Substitutions in a nanobody against ribonuclease P protein component 4

The target is ribonuclease P protein component 4, from the TACK group.

Target sequence: MGFKVKRRRIDKRSVAEELMKLMTLSLNHGGNLKLADRYVELARGLSMKSRVRITKRMKHFICRGCKRVLIPGVTARFRVRTKREKHIAVTCLRCGHIHRRILP

Starting nanobody, numbered sequentially along the chain: EVQLQASGGGLVQAGGSLRLSCAASRSLSDFLIMGWYRQAPGKQRELVASISDDGDTNYPDSVKGRFAISRDNAENTVYLQMNSLKPEDTAVYYCNTLDREFRHFWGQGTQVTVSS

Folding the sequences together gives this model.
């Protein structure tokens, strides 16, 4: 196979901005979940190809179980427990996976 | 830190209208998404409207066509126009923002009560 892949210089700052745009588009498309999930797929693919990480904060909106977007009030239930130890329980309403985060 | 002040709630008869306001302590350009949620007693909090920094809006089917989200960047304020109100719209309404670091901020609620 004589396939040549032309390597392009990747501007990591531009990719980070594109990842943010894709995640924002995903989170704002609760009325079209196929499109919302496609934006997450594109973000994950771009992150892998470019080696620019999706930040930890953005990853909080990607289900660890099914890899689809966690949209508050649409595909995910966010519950804040405020007794002695603050934490967030995030339940994916599509696959049931539960994510727990301790709040500072 | 971001402060969000929701206001405009009240008592209204079915079929009536209300406009909610959410004043932000910072420029709205700091946010990627601004939204309104509601919570009725014994129920989970649910999204009723959102608007992105590009102006793209989104609504669940339960309020689509009756509710409209908008913003005024000069006033740092997000609005929710609620028309054709029904008793099932009775809830505490909260505004919420997502900043450019993907952090959520929540306002205090404002009560909306729709009588039949």
């Amino acid at each position: 196979m004589g396939f040549k892949v032309k390597r392009r210089r990747i501007d990591k700052r531009s990719v980070a901005e594109e990842l943010m745009k894709l995640m924002t588009l995903s989170l704002n498309h609760g009325g079209n979940l196929k499109l919302a999930d496609r934006y997450v797929e594109l973000a994950r693919g771009l992150s892998m190809k470019s080696r620019v990480r999706i930040t930890k904060r953005m990853k909080h909106f990607i289900c660890r179980g099914c890899k689809r977007v966690l949209i508050p009030g649409v595909t995910a239930r966010f519950r804040v427990r405020t007794k002695r130890e603050k934490h967030i329980a995030v339940t994916c309403l599509r696959c049931g996976h539960i994510h727990r985060r301790i709040l500072p | 830190e971001v402060q969000l002040q929701a206001s405009g709630g009240g008592l209204v008869q079915a079929g009536g209208s209300l406009r909610l306001s959410c004043a932000a302590s910072r420029s709205l350009s700091d946010f990627l998404i601004m939204g309104w949620y509601r919570q009725a007693p014994g129920k989970q909090r649910e999204l009723v409207a959102s608007i992105s920094d590009d102006g793209d809006t989104n609504y669940p089917d339960s309020v689509k066509g009756r509710f409209a989200i908008s913003r005024d960047n000069a006033e740092n304020t997000v609005y929710l126009q609620m028309n054709s109100l029904k008793p099932e719209d009775t809830a505490v309404y909260y505004c919420n923002t997502l900043d450019r670091e993907f952090r959520h901020f929540w306002g205090q609620g404002t009560q909306v009560t729709v009588s039949s």

The structures and binding effects described here, however plausible, are computed predictions and have not been measured.

The first trial makes S50Y and L98V in the starting binder, and the modelled interaction gets much weaker. Binder S50, in CDR2, hydrogen bonds to target N28, while L98, in CDR3, rests against target F61. The variant has no reliable pose. Tyrosine may be too bulky for the serine's place, or valine too short to reach F61, but the two cannot be judged separately. The starting sequence remains the working design.

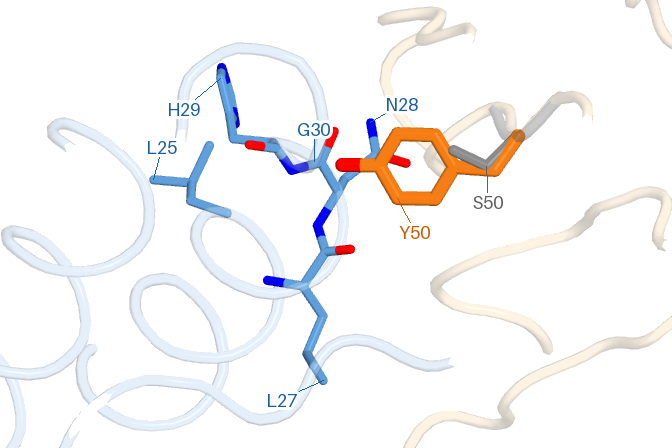
S50Y, with the variant laid onto the earlier pose, showing the old side chain in gray, the new one in orange and target residues including L27, N28 and H29 in blue. In every panel, a dashed line is a polar contact in that particular model; the discussion ignores those that don't recur across predictions.

With L32N, in CDR1, the modelled interaction gets weaker. The leucine lies against M20 on a target helix, whereas the asparagine meets target T24 instead. Despite a few new contacts elsewhere, binder framework residues Y37, Q44 and L47 lose their packing on target P72, R77 and V74. A polar amide is probably a poor replacement for leucine beside a greasy methionine, and L32 stays.

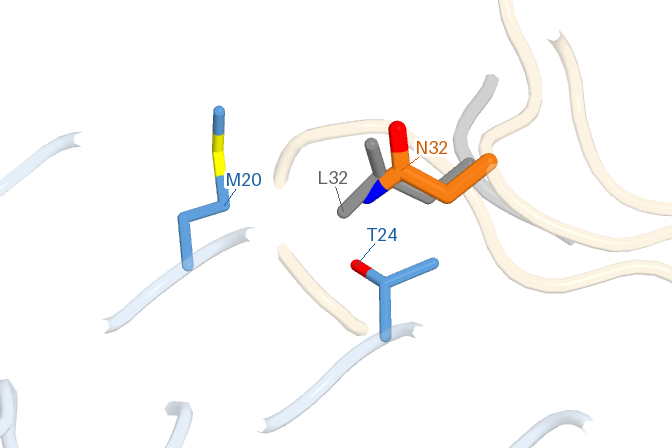
L32N with target M20 and T24.

Next door, F31L leaves the modelled interaction about the same. Neither side chain touches the target steadily, which probably explains the tolerance, and a new contact between binder H104 and target P72 brings no evident benefit. The substitution is not kept.

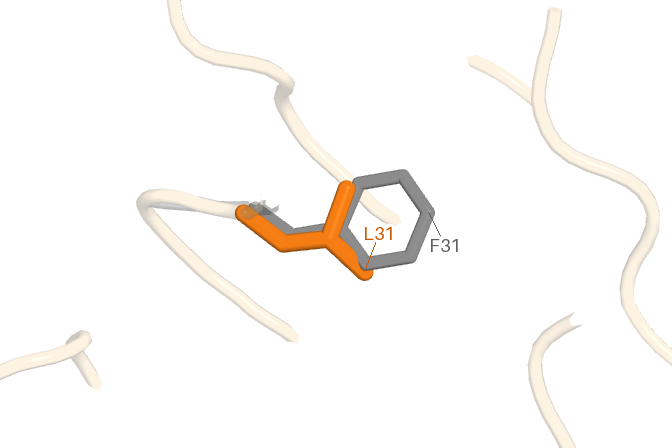
F31L, with no target residue near enough to be drawn.

M34T and H104E come together, and the modelled interaction becomes much stronger. Position 34, in CDR1, has no steady target contact before or after. In CDR3, the glutamate keeps the histidine's packing against target F61 and adds a salt bridge to R101 on a target strand. Binder Y37 and R45 also settle against target F78, although Y37 gives up a backbone hydrogen bond to target P72, and binder I33 and S52 loosen from target N28. The new charge pair is an attractive explanation, but a contribution from T34 cannot be excluded. Both substitutions enter the working design.

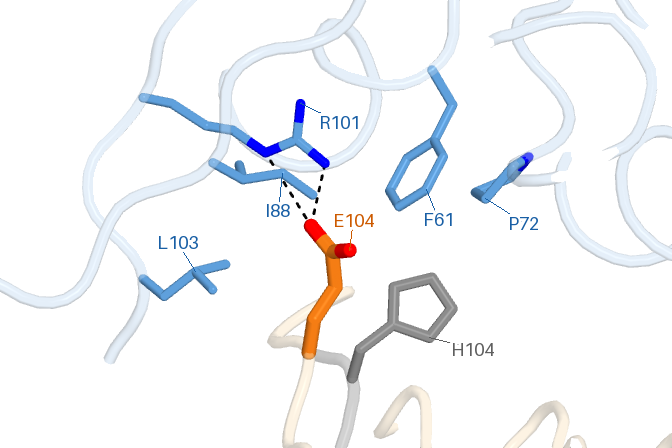
H104E among target F61, P72, I88, R101 and L103.

N58G, in CDR2, makes the modelled interaction much weaker. The asparagine sits against target N28, which glycine only grazes. Removing the side chain takes away that support and makes the backbone more flexible, and either effect could be costly in this pose. N58 is retained.

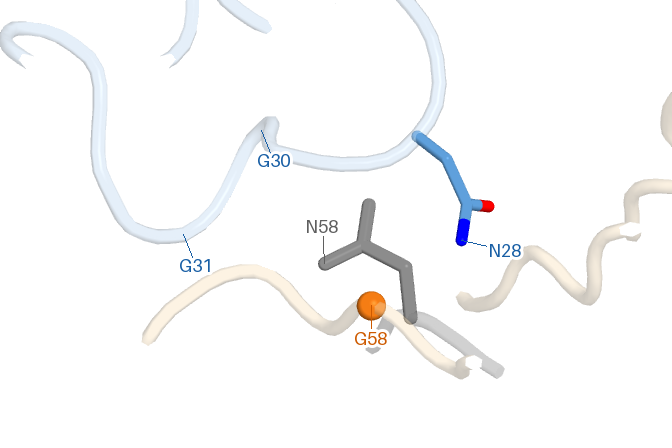
N58G beside target N28, G30 and G31.

The modelled interaction gets stronger with S52D, also in CDR2. Serine hardly reaches target N28, but aspartate packs against it and forms a hydrogen bond, plausibly because a carboxylate is a good acceptor for the asparagine's amide. Elsewhere, binder D54 gains a salt bridge to target K21, and binder R103 and W106 meet target P104 and V80, while binder R100 leaves target M20. The working design now carries M34T, S52D and H104E.

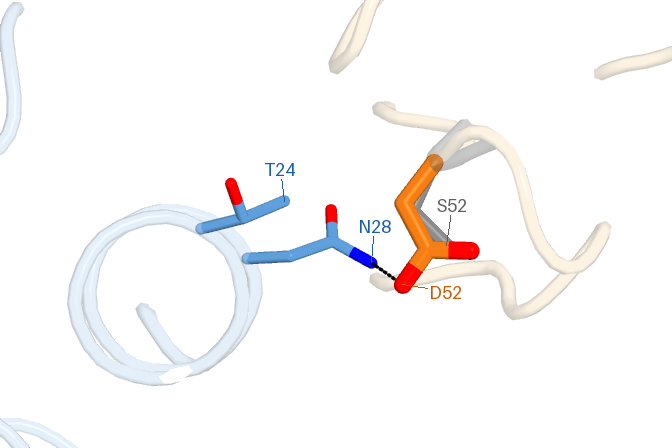
S52D with target T24 and N28.

Pairing L32I with N58G leaves the modelled interaction much weaker. Isoleucine only brushes target M20 and T24, where leucine fitted against M20. Glycine loses the asparagine's packing on target N28 and its hydrogen bond to the backbone of target G31, and the framework lets go of target F78. N58G was already costly alone, so the share due to L32I is unclear. Neither is kept.

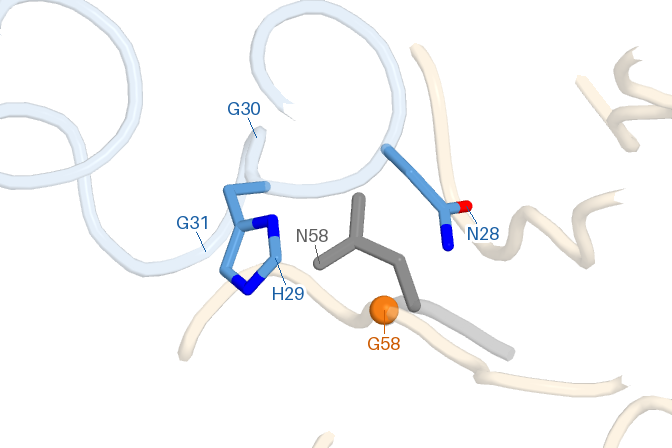
N58G near target N28, H29, G30 and G31.

Under I33V, in CDR1, the modelled interaction weakens greatly. Isoleucine lies across T24 and L27 on the target helix, but the variant adopts a different pose, with valine against target K12. Valine is just one carbon smaller, which suggests that the original arrangement depends on a close hydrophobic fit here. I33 stays.

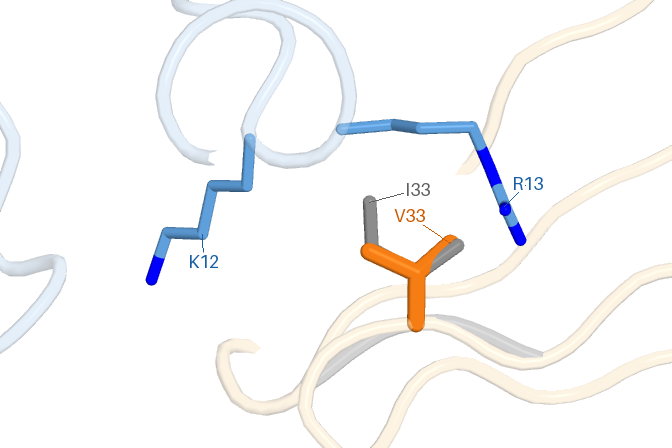
I33V with target K12 and R13, the old binder laid onto the new pose.

After D54N, in CDR2, the modelled interaction is essentially unchanged. The neutral amide loses the salt bridge to target K21 and makes no steady contact in its place. That bridge therefore seems to contribute little, as is common for charge pairs exposed to water, and it is unlikely to explain the benefit of S52D. The working design keeps D54.

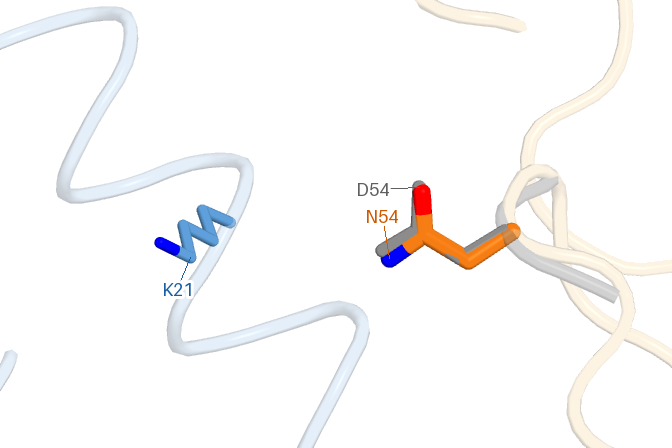
D54N and target K21.

Two CDR3 substitutions, R103E and F105Y, give a much weaker modelled interaction. Binder R103 originally packs against target R57 and P104, and F105 against that same proline. The glutamate does form a salt bridge with R57, but the binder sits in a different pose and the tyrosine has no steady contact. The new charge pair apparently cannot make up for the lost arrangement, though which substitution upsets it is unknown. Both are discarded.

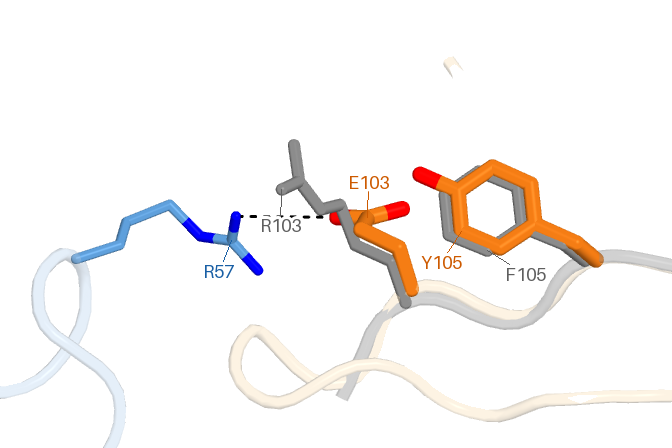
R103E and F105Y with target R57, the old binder laid onto the new pose.

When F31L is combined with L32I, the modelled interaction again gets much weaker. Position 31 still has no steady contact, while I32 leaves target M20 and only skims T24. The pose shifts, and packing on target F78 and the contact of binder R103 with target P104 disappear. Because F31L alone was neutral in the starting design, suspicion falls on isoleucine, whose branch near the backbone may fit less well than leucine's shape. The pair is dropped.

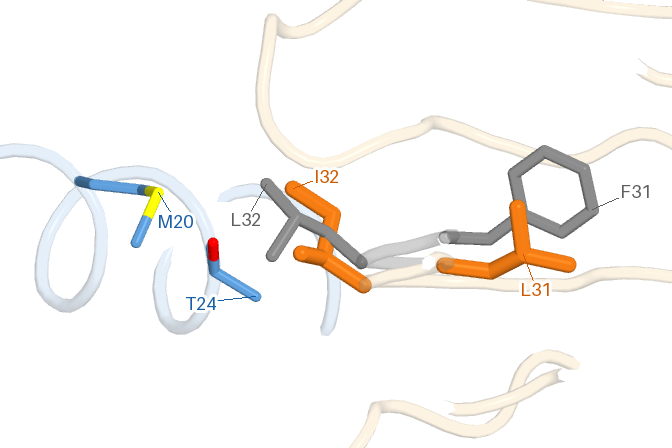
L32I and F31L with target M20 and T24.

A much weaker modelled interaction also follows from L32I with I33M. These neighbours normally cover target M20, T24 and L27, and with both replaced no dependable pose emerges. Hydrophobic character alone seems insufficient along this helix, although the trial does not isolate either substitution. The working design is unchanged.

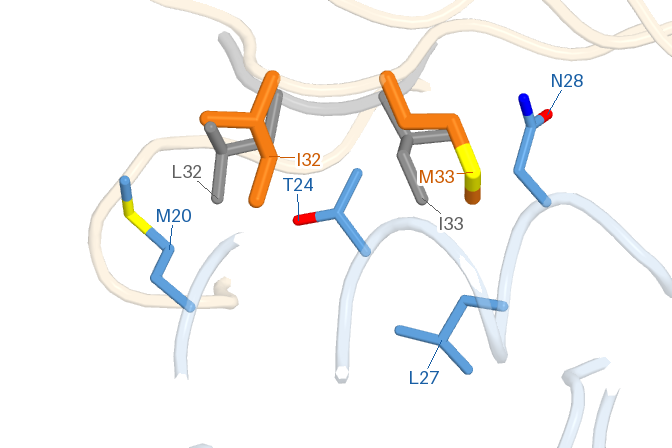
I33M and L32I with target M20, T24, L27 and N28.

E104R weakens the modelled interaction sharply. The glutamate packs on target F61 and L103 and pairs with target R101, whereas the arginine lies against target P72. The pose shifts, and the framework loses its packing on target R77 and F78. Repulsion between the new arginine and R101 is a likely contributor, and E104 is kept.

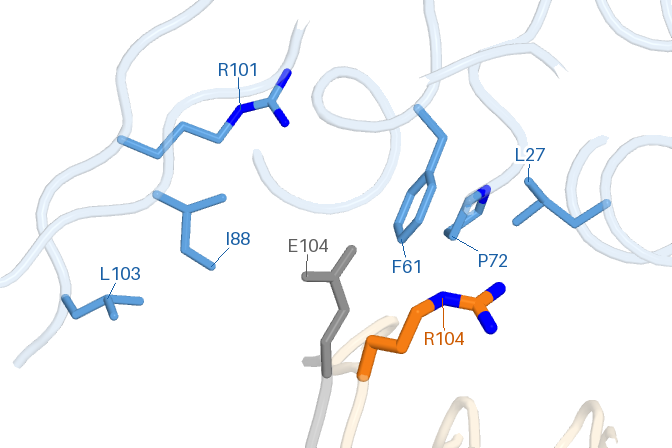
E104R among target residues including F61, P72, R101 and L103.

With L98R, the modelled interaction is far weaker. Leucine offers a nonpolar surface to target F61, and the arginine variant yields no trustworthy pose. A long, charged side chain is probably hard to bury at this spot, so L98 remains.

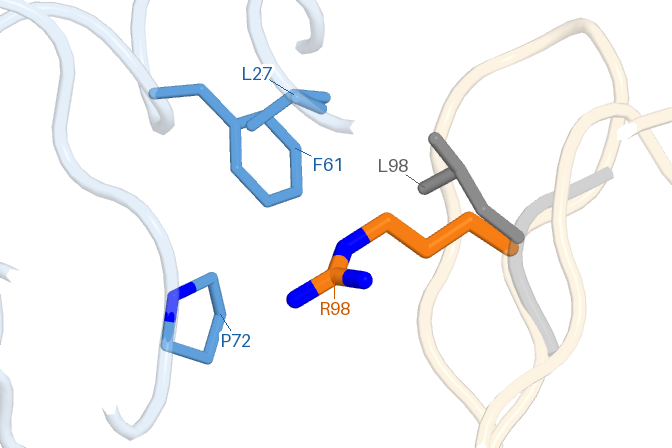
L98R with target L27, F61 and P72, the variant laid onto the earlier pose.

For E104S, the modelled interaction gets weaker. Serine makes no steady target contact, so both the salt bridge to target R101 and the packing on target F61 and L103 are gone, as is the framework's contact with target F78. No repelling charge is introduced, which suggests that glutamate makes a positive contribution of its own. It stays in the working design.

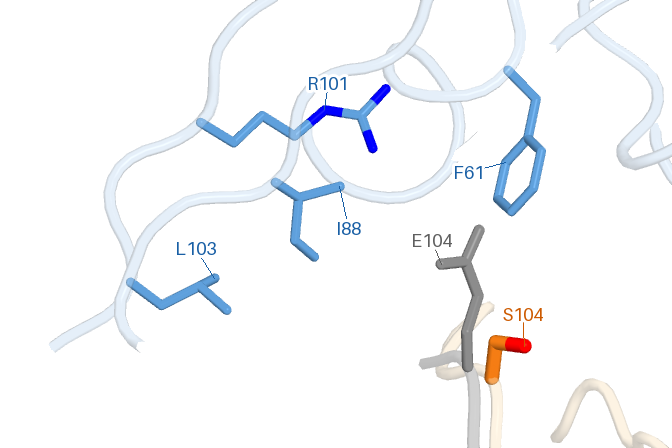
E104S with target F61, I88, R101 and L103.

I33M together with N58G leaves the modelled interaction roughly level. The pose shifts, with methionine moving from the isoleucine's site on target T24 and L27 to target P72, and glycine lying loosely near target G73 and V74. Binder Y37 now meets target V80, and binder Q39 hydrogen bonds to target T82. These contacts may offset the losses, which would mean that the cost of N58G depends on the pose, but they do not clearly explain the result. The pair is not adopted.

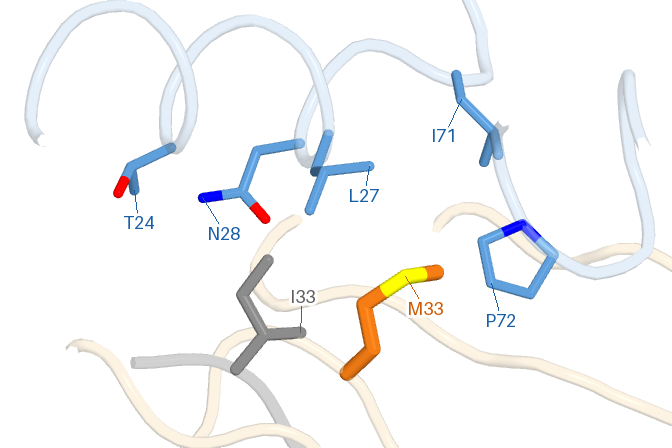
I33M with target T24, L27, N28, I71 and P72.

Introducing I33W and F102G makes the modelled interaction much weaker. Binder F102, in CDR3, nestles among target M20, M23, L27, R57, M58 and F61, and glycine leaves nothing to fill that space. Tryptophan meanwhile adds bulk where isoleucine fits against target T24 and L27. No reliable pose is found, and either change could be responsible. Neither is carried forward.

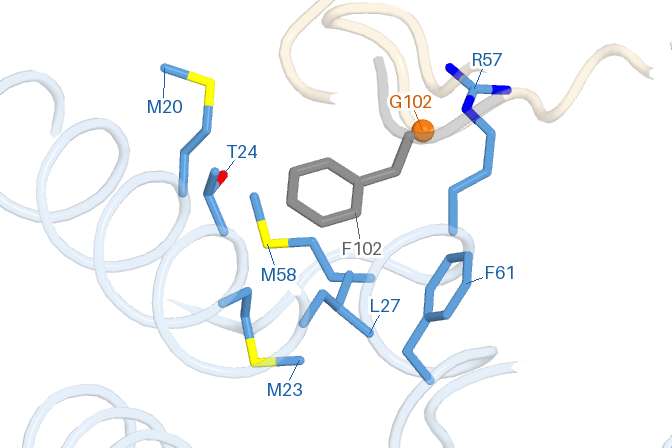
F102G with target M20, M23, L27, R57, M58 and F61, the variant laid onto the earlier pose.

The modelled interaction gets much weaker with E104W. Tryptophan packs on target F61 and P72, but gives up target L103 and the salt bridge to target R101, and the framework again loses target F78. Aromatic bulk appears unable to replace a well-placed negative charge, so the glutamate stays.

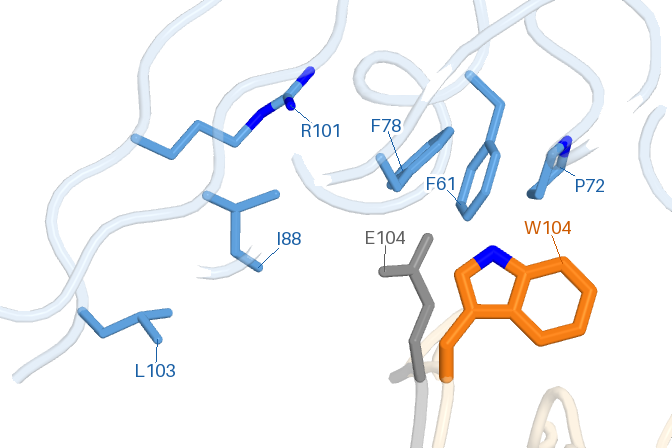
E104W among target F61, P72, F78, I88, R101 and L103.

The best design overall carries M34T, S52D and H104E, and its modelled interaction is much stronger than that of the starting nanobody, with a confidently predicted interface.

Final sequence: EVQLQASGGGLVQAGGSLRLSCAASRSLSDFLITGWYRQAPGKQRELVASIDDDGDTNYPDSVKGRFAISRDNAENTVYLQMNSLKPEDTAVYYCNTLDREFREFWGQGTQVTVSS

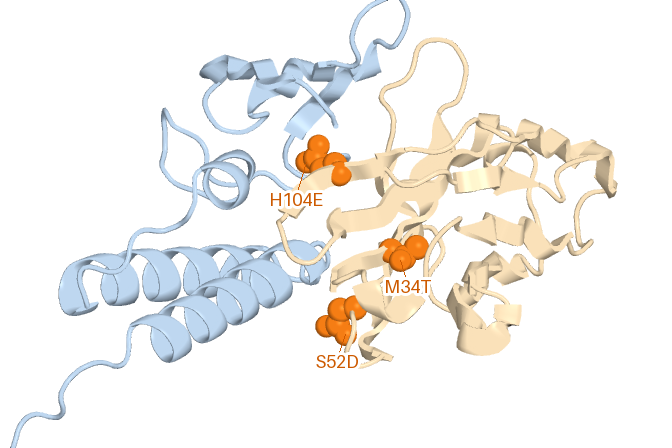
The whole final complex, with the target in pale blue, the binder in pale orange and the side chains that differ from the start as orange spheres.

Against this target, the predictions favor closely fitted hydrophobic side chains on the helices: binder L32 on target M20, I33 on target T24 and L27, and L98 on target F61. The aromatic ring of binder F102 occupies the pocket between target M23 and M58, although it was never changed alone. Around target N28, they favor compact hydrogen-bonding groups, namely aspartate at binder position 52 alongside S50 and N58. At binder position 104 they favor glutamate, which reaches target R101 and outperforms serine, arginine and tryptophan. Packing of binder Y37 and R45 on target F78 accompanies the better designs and is worth preserving, while binder positions 31 and 54 look more forgiving.

The predictions argue against a polar residue at binder position 32, a shorter one at 33, arginine at 98 or 104, and glycine at 58 in this pose. They also caution against reshaping the CDR1 leucine and isoleucine, even conservatively, and against accepting a new salt bridge at the expense of the surrounding packing.